The target was the putative ABC transporter glucose-binding protein TsgA13 from Haloferax volcanii.

Target sequence: TGGDTGDTDDTEASETTASEGTTSGTTTGDVETTDGGGPSEGETVNAAWVYISEIGDLGWSWAHDQARQAVDEQYDWLETEYTEAVAPSDSERVFEQYAQGDVDVIFGTTFGYQDPMYAVAEDYPDTVFEHATGYRTRENMGRYMGRIYEPRYLAGQATGMVTENNTIGYVAAFPIPEVVRSINAMALGARSVNPEATFKVRWVNAWFDPPTAREAANALIDEGCDVIAQEQDSPAAVRAASDAGVWTSGYNAPMGQFGGENYLISPIWDWTEFYGPTLESLHEGSWEADAFWGGMETGVPMLDEWGPNVSQEVKDQVAATEEQILNDELDVWAGSAFEGESDEFLFQEMSSFVEGVEGEVPS

Starting nanobody, numbered sequentially along the chain: EVQLVESGGGLVQPGGSLRLSCAASGFTFRSYHMYWVRQAPGKGLEWVSEISTGGSLTKYPDSVKGRFTISRDNAKNTLYLQMNSLRPEDTAVYYCARGSTYYKWGSGTFDYRGQGTLVTVSS

Backbone model:
């Protein structure tokens, strides 16, 4: 369960603190741990987040920072800080600055931080590192990502059911496995309920570029797409679709206010479900480097609220499929070229489109 | 339709324990943070606990902190409240409630509640 460990054992914490705890009723002379001689509980954990973009943009960095704020409020033993708008080329310096200071754990939140963080982790073995979206680890460096392709598949079903032109536009970031995986899952979802559905993709070649994302969305609409999905760190494509009266699905954050009457639903992130347990494990001294790859069952990847004009038929179809995903009864990749591929392949190597996505992934 | 069905209430002596359950249906349970709230005789509703969608975050008011534990099982669409060290002032009807804000932690509001289960703490 959540919260201070205790969740089971009640205890602890403190409430508080030290455990919770505990701890101090104790008067001054009692600095010793209470049971068993293990690591002292109740030590402050100093945690830092390094973000690729500004936290106010309702995108990827925003979603991570919402979780930072939530854990900061939740745990009295936790001190948090962050540095935003850190380009990958500057990130090694930022990681080193944190590792040289009082920081116990550093979260690097974008793919381009992988090699800089990997290098710094070697030089600072007493500091913990966690890297979102990457594939490299060390004894003191874990990695984490969510299977966003699961809610992408579900949002895809919704797009397939509402399209009248059978043509869905996708405003994409970069042609890397992460993005290709999302496009493919959305297409498979749409085609699971509408075999006629096709996807047209436009690459922005940036995670955050609202003018270019809007232009891409409008171009897709001009090409006949009557549903616009996107993978960007802003709501710009959703706004463009809404302005044009076209169905739209966003990403990262709830976007109903931007999609208005044409809003469908969005895959979004709740990183509290990863950061909470991870920070608790650090506080308890049980943290180990791992490769977190959580699906909808973890609560990390999820769907936001349905738009106001989405039919009950669409909602019922998506709910039924979601239940199958949660019960391990649905393989998103079944029947596709990627059926049977390992998690490692899906994470690192997917570089081609499934049937129904027009064109080829740029090389 | 949204349904929340509480169970597990009863009569218990001070210092005792009870475990409440809430079976949820008619909505995507795992996508909502959930509450336990209670209403003592002649009083308004009081929140008792809140749990995040995946269960990693919980909140309690000072009156129950350390004695009550909220938990959830998303595979079974069930919310729980473990109540220990019960006191006469815990006597109330306990309601399971769904958060009204889809994913925002800490909003403090809810839109549906069940029929409730009565907990009486008396010697």
């Amino acid at each position: 369960t959540g919260g201070d460990t205790g969740d089971t054992d009640d205890t602890e914490a403190s409430e508080t603190t030290a455990s919770e705890g505990t701890t101090s009723g104790t008067t001054t002379g009692d600095v010793e741990t209470t049971d068993g001689g293990g690591p002292s509980e109740g030590e402050t954990v100093n945690a830092a987040w390094v973000y690729i973009s500004e936290i106010g943009d309702l995108g990827w960095s925003w979603a991570h920072d919402q979780a930072r704020q939530a854990v900061d409020e939740q745990y009295d033993w936790l001190e948090t800080e962050y540095t935003e708008a850190v380009a990958p080329s500057d990130s090694e310096r930022v990681f080193e600055q944190y590792a040289q200071g009082d920081v116990d754990v550093i979260f690097g939140t974008t793919f381009g931080y992988q090699d800089p963080m990997y290098a710094v982790a070697e030089d600072y073995p007493d500091t913990v590192f966690e890297h979102a979206t990457g594939y490299r680890t060390r004894e003191n460096m874990g990695r984490y990502m969510g299977r966003i392709y699961e809610p992408r598949y579900l949002a895809g079903q919704a797009t397939g059911m509402v399209t009248e032109n059978n043509t869905i536009g996708y405003v994409a970031a970069f042609p890397i496995p992460e993005v290709v995986r999302s496009i493919n899952a959305m297409a498979l979802g749409a085609r699971s309920v509408n075999p006629e559905a096709t996807f047209k993709v436009r690459w922005v070649n940036a995670w955050f570029d609202p003018p270019t994302a809007r232009e891409a969305a409008n171009a897709l609409i001009d090409e006949g797409c009557d549903v616009i999905a996107q993978e960007q760190d802003s709501p710009a494509a959703v706004r463009a679709a809404s302005d044009a009266g076209v169905w739209t699905s966003g990403y990262n954050a709830p976007m109903g206010q931007f999609g208005g009457e044409n809003y469908l639903i969005s895959p979004i992130w709740d990183w509290t479900e990863f950061y909470g347990p991870t920070l608790e494990s650090l506080h308890e001294g049980s943290w180990e480097a791992d490769a977190f790859w959580g699906g909808m069952e973890t609560g990390v990847p999820m769907l936001d609220e349905w738009g106001p004009n989405v039919s009950q038929e669409v909602k019922d179809q998506v709910a039924a499929t979601e239940e199958q995903i949660l019960n391990d009864e649905l393989d998103v990749w079944a029947g596709s070229a990627f059926e049977g591929e390992s998690d490692e392949f899906l994470f690192q190597e997917m570089s081609s489109f499934v049937e129904g996505v027009e064109g080829e992934v740029p090389s | 339709e949204v349904q929340l069905v509480e169970s597990g209430g009863g009569l218990v002596q001070p210092g005792g324990s009870l475990r409440l359950s809430c079976a949820a249906s008619g909505f995507t349970f795992r996508s909502y943070h959930m509450y336990w709230v209670r209403q003592a005789p002649g009083k308004g509703l009081e929140w008792v606990s809140e749990i995040s969608t995946g269960g990693s975050l919980t909140k309690y008011p000072d009156s129950v902190k350390g004695r009550f534990t909220i938990s959830r099982d998303n595979a079974k669409n069930t919310l729980y409240l473990q109540m220990n060290s019960l006191r006469p002032e815990d006597t109330a009807v306990y309601y399971c409630a769904r958060g009204s804000t889809y994913y925002k932690w800490g909003s403090g509001t809810f839109d549906y509640r069940g029929q409730g289960t009565l907990v009486t703490v008396s010697s």

All structures and outcomes described here were computed, and none was confirmed by experiment.

## Candidate 1: H33R/T101P/K104Q

H33R/T101P/K104Q, spanning CDR1 and CDR3, scored level with the starting design, which remained the parent. None of the original residues touched the target steadily. In a shifted pose, P101 packed against target M302 and E305, and Q104 hydrogen-bonded to target Q66. Binder Y102 and Y103 gave up some packing, which may have cancelled those gains.

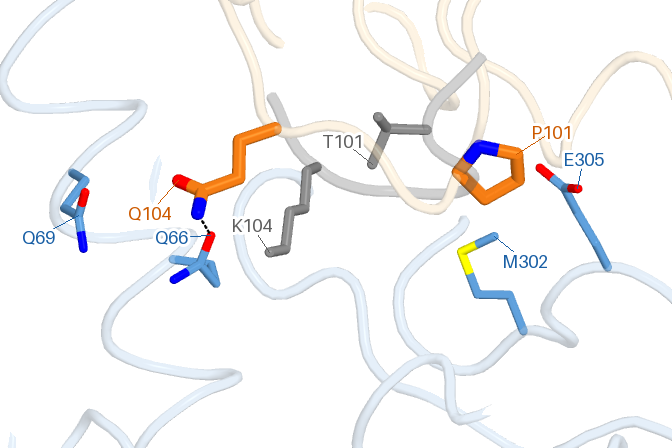
T101P/K104Q with the parent overlaid on the new pose, showing old side chains in gray, new ones in orange and target Q66, Q69, M302 and E305 in blue. Throughout, dashed lines are the polar contacts of just the one model drawn; a bond that most other predictions lack is treated as absent in the text.

## Candidate 2: H33R/K104Q

Without the proline, H33R/K104Q scored about the same as the parent. Neither position held a steady contact before or after. Elsewhere, contacts were traded: binder L57 picked up target A70, for example, while binder T53 lost a hydrogen bond to target E273.

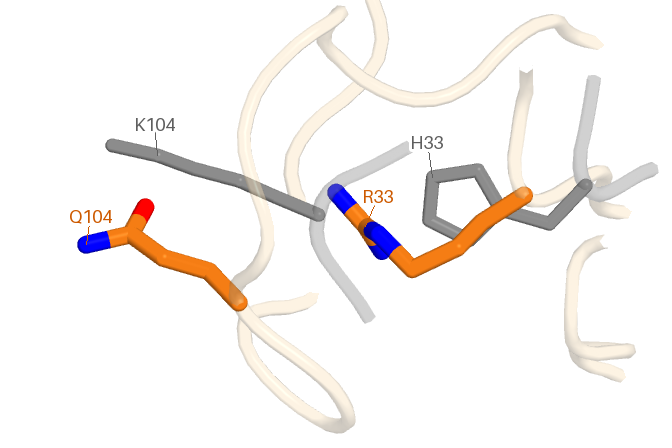
H33R/K104Q, with no target residue near enough to draw.

## Candidate 3: H33W

H33W, in CDR1, made a far poorer predicted binder. The histidine had no steady target contact to lose, yet with tryptophan the nanobody could not be placed reliably. The bulky, rigid indole may have disturbed neighbouring loops in a way that flexible arginine did not.

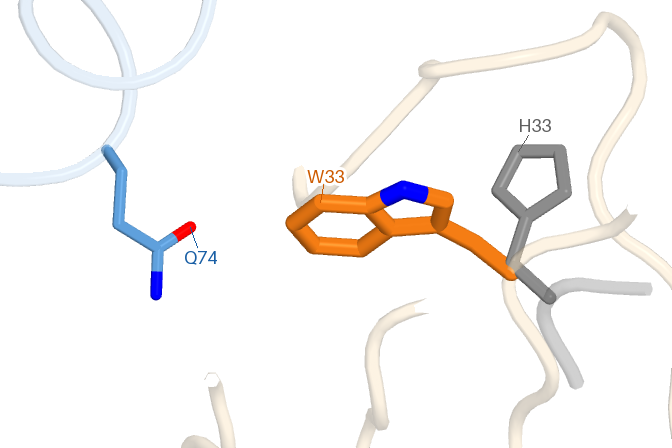
H33W with target Q74.

## Candidate 4: H33R/G99D/K104Q

H33R/G99D/K104Q scored below the parent. The replaced residues had no regular target partners, but the pose became uncertain. Only G99D separated this design from candidate 2, so it accounted for the drop in this setting. CDR3 may need glycine's backbone freedom here, or lack room for a charged side chain.

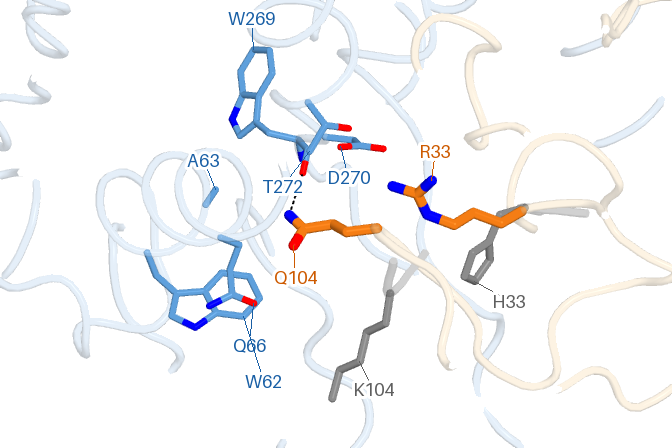
H33R/K104Q with target W62, A63, Q66, W269, D270 and T272.

## Candidate 5: Y103L

The CDR3 substitution Y103L gave a better predicted binder and became the parent. Tyrosine had rested against target P254, I268 and M302, whereas leucine lay against target W62 and Q66. The vacated hydrophobic patch was now occupied by binder Y102, which no longer packed against target E305. Binder L57 and W105 also gained packing with target A70 and E73, respectively. The benefit may therefore have come from a rearranged loop more than from leucine's own contacts.

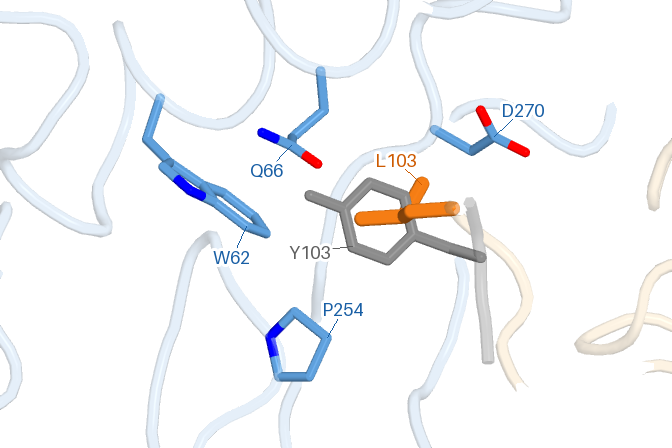
Y103L with target W62, Q66, P254 and D270, the parent overlaid on the new pose.

## Candidate 6: H33R/L103Y/K104P

H33R/L103Y/K104P scored far below the new parent. It removed the leucine that lay against target W62 and Q66, and no dependable pose emerged. Undoing the previous gain probably cost something, and proline may have restricted the CDR3 backbone, but the effects could not be separated.

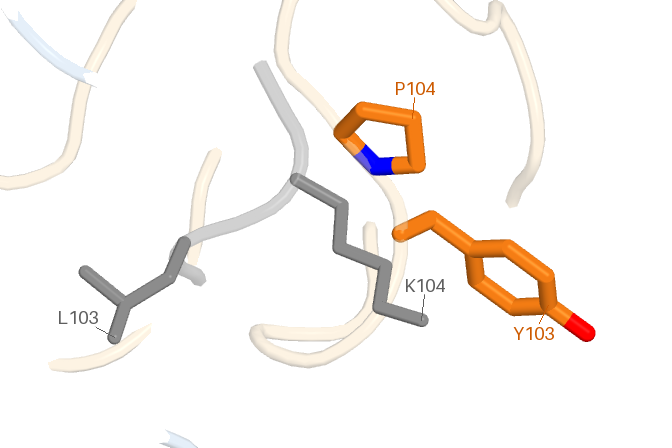
L103Y/K104P with the parent overlaid on the new pose and no target residue within drawing range.

## Candidate 7: Y102R/L103Y/K104Q

Rewriting a stretch of CDR3 as Y102R/L103Y/K104Q produced a much poorer predicted binder. In the parent, Y102 covered target P254, I268, D270 and M302. Charged arginine is a plausible mismatch for that largely nonpolar surface, although the accompanying substitutions and an unreliable pose left the cause open.

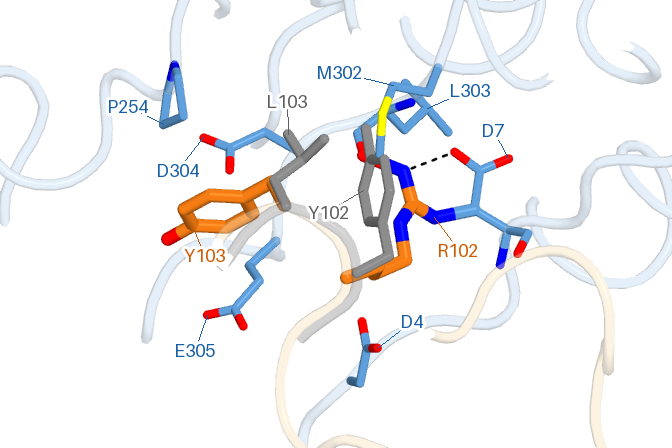
Y102R/L103Y with target D4, D7, P254 and M302 to E305, the parent overlaid on the new pose.

## Candidate 8: P61A/R98K/Y102W

P61A/R98K/Y102W, combining framework and CDR3 changes, scored below the parent. W102 kept the tyrosine's partners and added target W269. A61 only grazed target G2 and D4, and position 98 stayed out of steady contact.

Farther away, binder R30 exchanged its salt bridge with target E322 for hydrogen bonds to the backbone of target M296 and E297, and binder Y32 lost its hydrogen bond to target E305. These CDR1 losses may have outweighed the larger ring's extra packing.

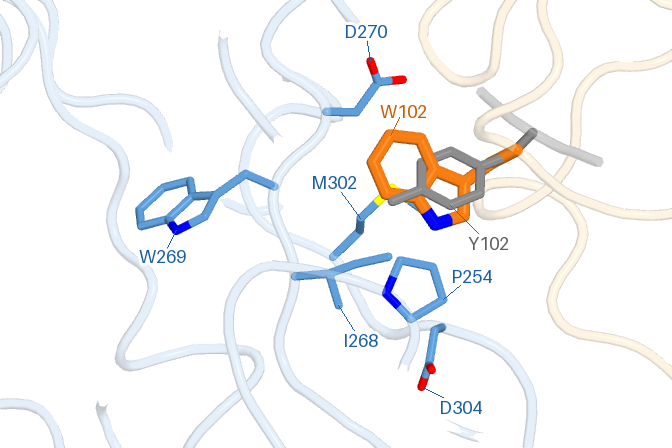
Y102W with target P254, I268, W269, D270, M302 and D304.

## Candidate 9: T28I/Y102W/L103Y

T28I/Y102W/L103Y scored above the parent and was carried forward. In CDR1, T28 had merely brushed target W306. I28 packed against target E305 and W306 and made a backbone hydrogen bond to E305. A larger nonpolar side chain is a natural partner for a tryptophan ring.

In CDR3, W102 covered target P254, I268 and D270, much as tyrosine had, while the restored Y103 stayed by target W62. Leucine was thus not essential to this loop arrangement, though no single substitution could be credited with the gain.

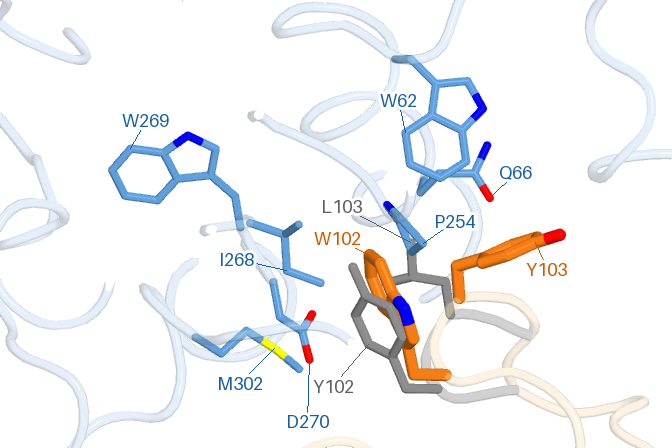
Y102W/L103Y with target W62, Q66, P254, I268, W269, D270 and M302.

## Candidate 10: G55Y/L57S

With G55Y/L57S in CDR2, the design scored far below the parent. G55 had sat at the edge of target E273, and L57 had packed against target Q74, Y75 and T272. The new complex was too uncertain to interpret. Tyrosine may have crowded a tight turn, serine may have been too small and polar to replace leucine, or both.

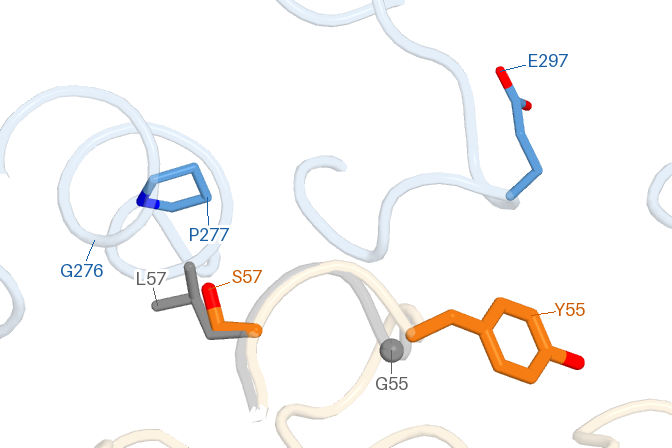
G55Y/L57S with target G276, P277 and E297, the parent overlaid on the new pose.

## Candidate 11: P61A/S100K

P61A/S100K left predicted binding essentially unchanged and was not kept. Neither original residue had a steady target partner, and K100 in CDR3 found none. Framework residues A61 and W47 met the target's N-terminus, A61 only faintly. That stretch is rich in glycine and polar residues and is probably flexible, so touching it may be worth little.

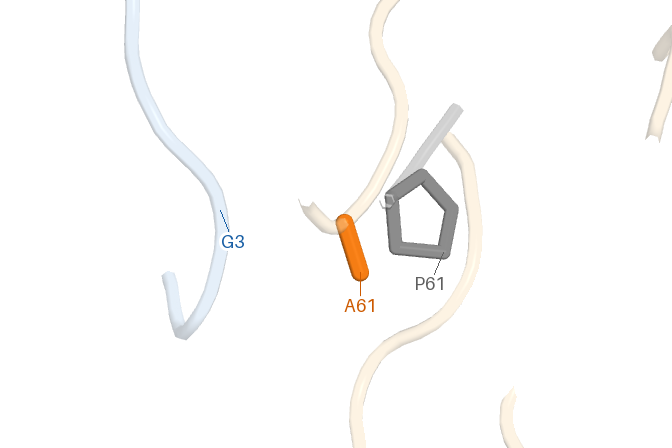
P61A with target G3.

## Candidate 12: P61A/S100K/K104Q

P61A/S100K/K104Q was a better predicted binder and took over as parent. Its only difference from candidate 11 was K104Q, so glutamine helped in this background, although earlier combinations containing it had brought no gain.

The contacts did little to explain why. None of the substituted positions touched the target steadily before or after, and binder L57 simply regained packing with target A70. An indirect effect on the charge or shape of CDR3 is possible.

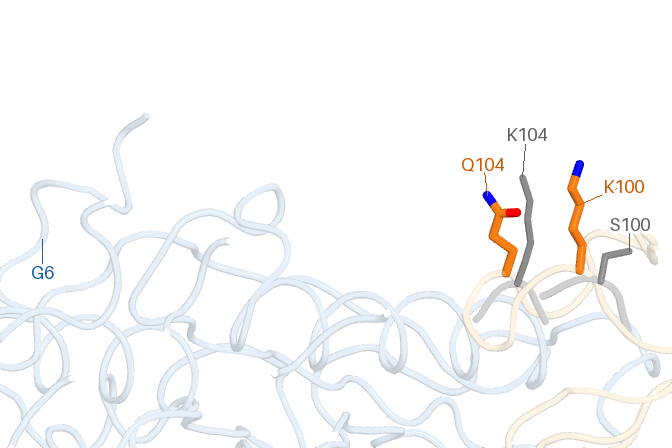
S100K/K104Q with target G6.

## Candidate 13: H33R/K65E/R98K/T109D

H33R/K65E/R98K/T109D scored above the parent and replaced it. Framework K65 had glanced off target D35, while E65 had no steady contact. Neither did the substituted CDR1 and CDR3 positions, before or after. Binder W102 gained packing with target Q66 and lost it with target P254. The substitutions may have adjusted how the loops were supported, but the contacts offered no clear cause.

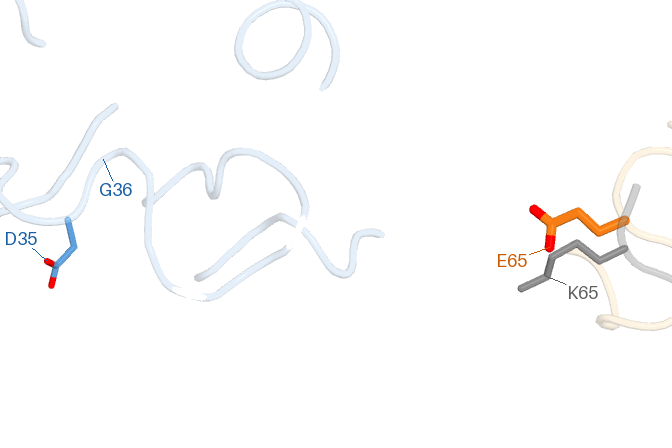
K65E with target D35 and G36.

## Candidate 14: S31T

S31T, in CDR1, scored on a par with the parent, which was retained. Serine and threonine both hydrogen-bonded to the backbone of target L303. The hydroxyl they share probably did the work, with the added methyl group bringing no evident benefit.

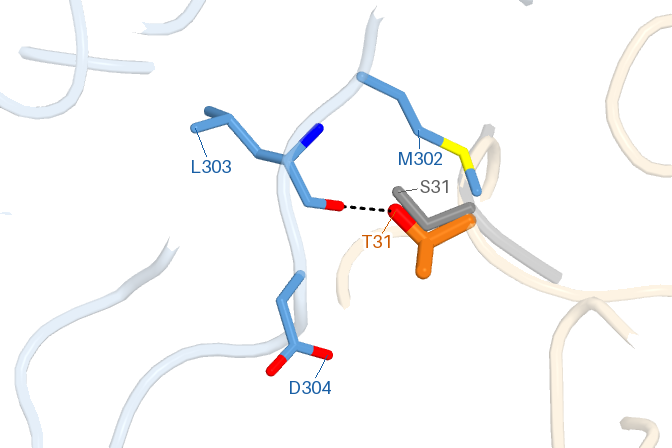
S31T with target M302, L303 and D304.

## Candidate 15: S52N/Y112S

S52N/Y112S made neither a better nor a poorer predicted binder, and the parent stayed. In CDR2, N52 kept serine's hydrogen bond to target E273 and also reached target T272. However, binder T53 lost its backbone hydrogen bond to target E273, perhaps evening things out. Position 112, at the end of CDR3, had no steady contact as either residue.

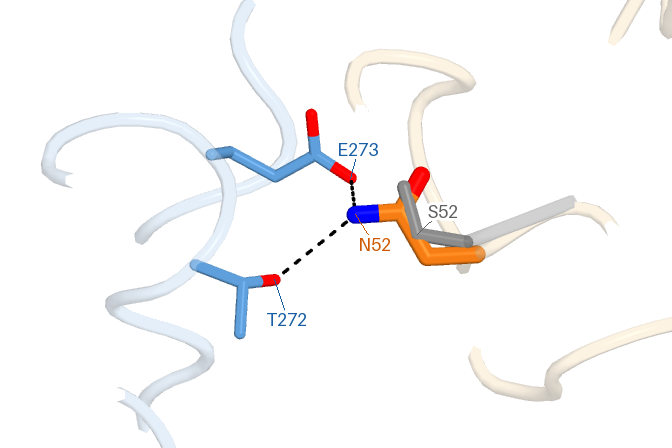
S52N with target T272 and E273.

## Candidate 16: Q104L/Y112S

The CDR3 pair Q104L/Y112S scored about level with the parent and was set aside. Unlike glutamine, L104 found a partner, target T16, while S112 found none. Binder L45, W47 and K59 also met the target's N-terminal stretch, and binder S56 lost its hydrogen bond to the backbone of target T272. As in candidate 11, extra contact with that stretch brought no net gain.

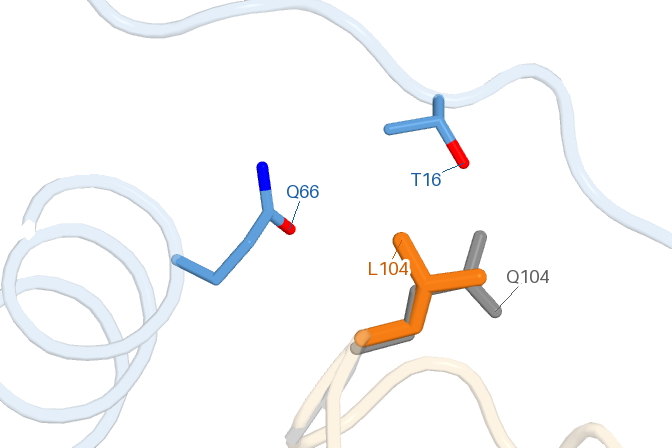
Q104L with target T16 and Q66.

## Candidate 17: Q104T/Y112S

Q104T/Y112S gave a poorer predicted binder than the parent. Neither position had a steady contact before or after. Binder W105 lost packing with target Q74, despite new salt bridges elsewhere. Since Y112S had been tolerated in other combinations, threonine was the likelier cause, perhaps because its branching close to the backbone disturbed the neighbouring tryptophan.

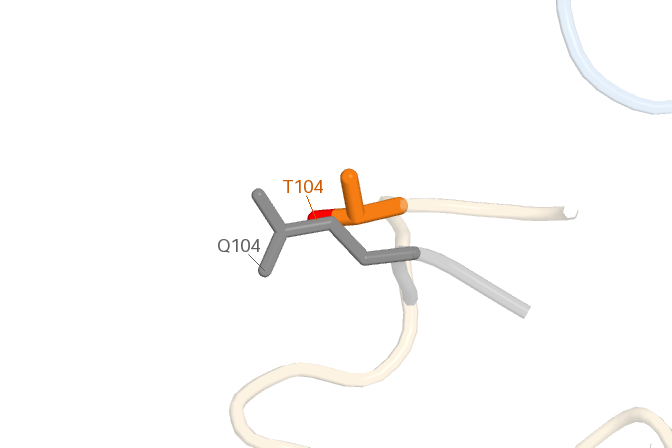
Q104T, with no target residue close enough to show.

## Candidate 18: Q104N/Y112S

Q104N/Y112S scored much like the parent and was not adopted. N104, like glutamine, had no steady target partner, and neither did S112. With leucine and asparagine both tolerated where threonine was not, side-chain shape seemed to matter more than polarity at binder position 104.

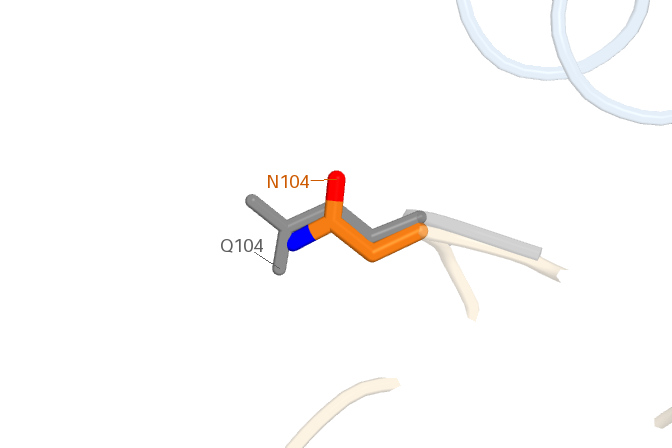
Q104N, with no target residue within drawing range.

## The best design

Candidate 13 was the best design overall, scoring far above the start with a confidently predicted interface. It carried T28I/H33R/P61A/K65E/R98K/S100K/Y102W/K104Q/T109D, with position 103 back at its original tyrosine.

Final sequence: EVQLVESGGGLVQPGGSLRLSCAASGFIFRSYRMYWVRQAPGKGLEWVSEISTGGSLTKYADSVEGRFTISRDNAKNTLYLQMNSLRPEDTAVYYCAKGKTWYQWGSGDFDYRGQGTLVTVSS

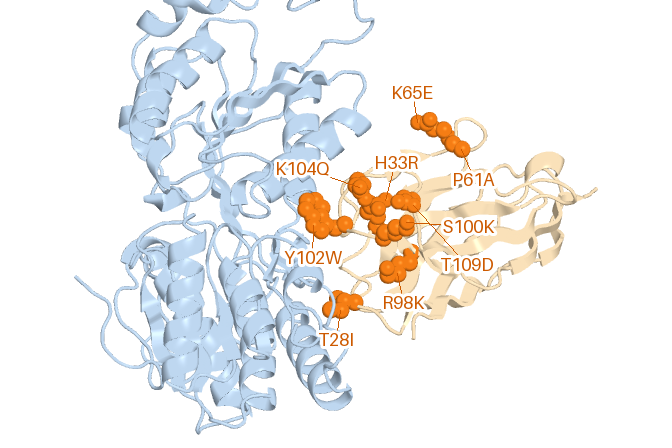
The final complex, with the target in pale blue, the binder in pale orange and side chains that differ from the start as orange spheres.

## What TsgA13 wants from a binder

The predictions favor small residues in CDR2 that can surround target E273 with hydrogen bonds. Binder S52, T53, G54 and S56 did this through hydroxyls and backbone, and asparagine was tolerated at 52. Beside them, nonpolar L57 packed against target A70, Q74, Y75 and T272, the backbone of binder T58 bonded to target Q74, and binder K59 supplied a positive charge for target E73.

In CDR3, they favor large hydrophobic side chains. W102 ended up against target W62, Q66, D270 and M302, Y103 against target W62 and Q66, and W105 against target A70, E73 and Q74. Leucine also served at 103, and glutamine suited 104 without a steady contact.

In CDR1, the favored pattern is nonpolar I28 against target E305 and W306, positively charged R30 opposite target E322, and hydroxyls at binder positions 31 and 32 for the target's L303 backbone and E305.

The predictions argue against tryptophan at binder position 33, aspartate at 99 and threonine at 104. G55Y, L57S, Y102R and K104P also deserve caution, though each appeared only in combination. Added contacts, particularly with the target's N-terminal stretch, were an unreliable guide, and some gains in predicted binding came from residues that never steadily touched the target.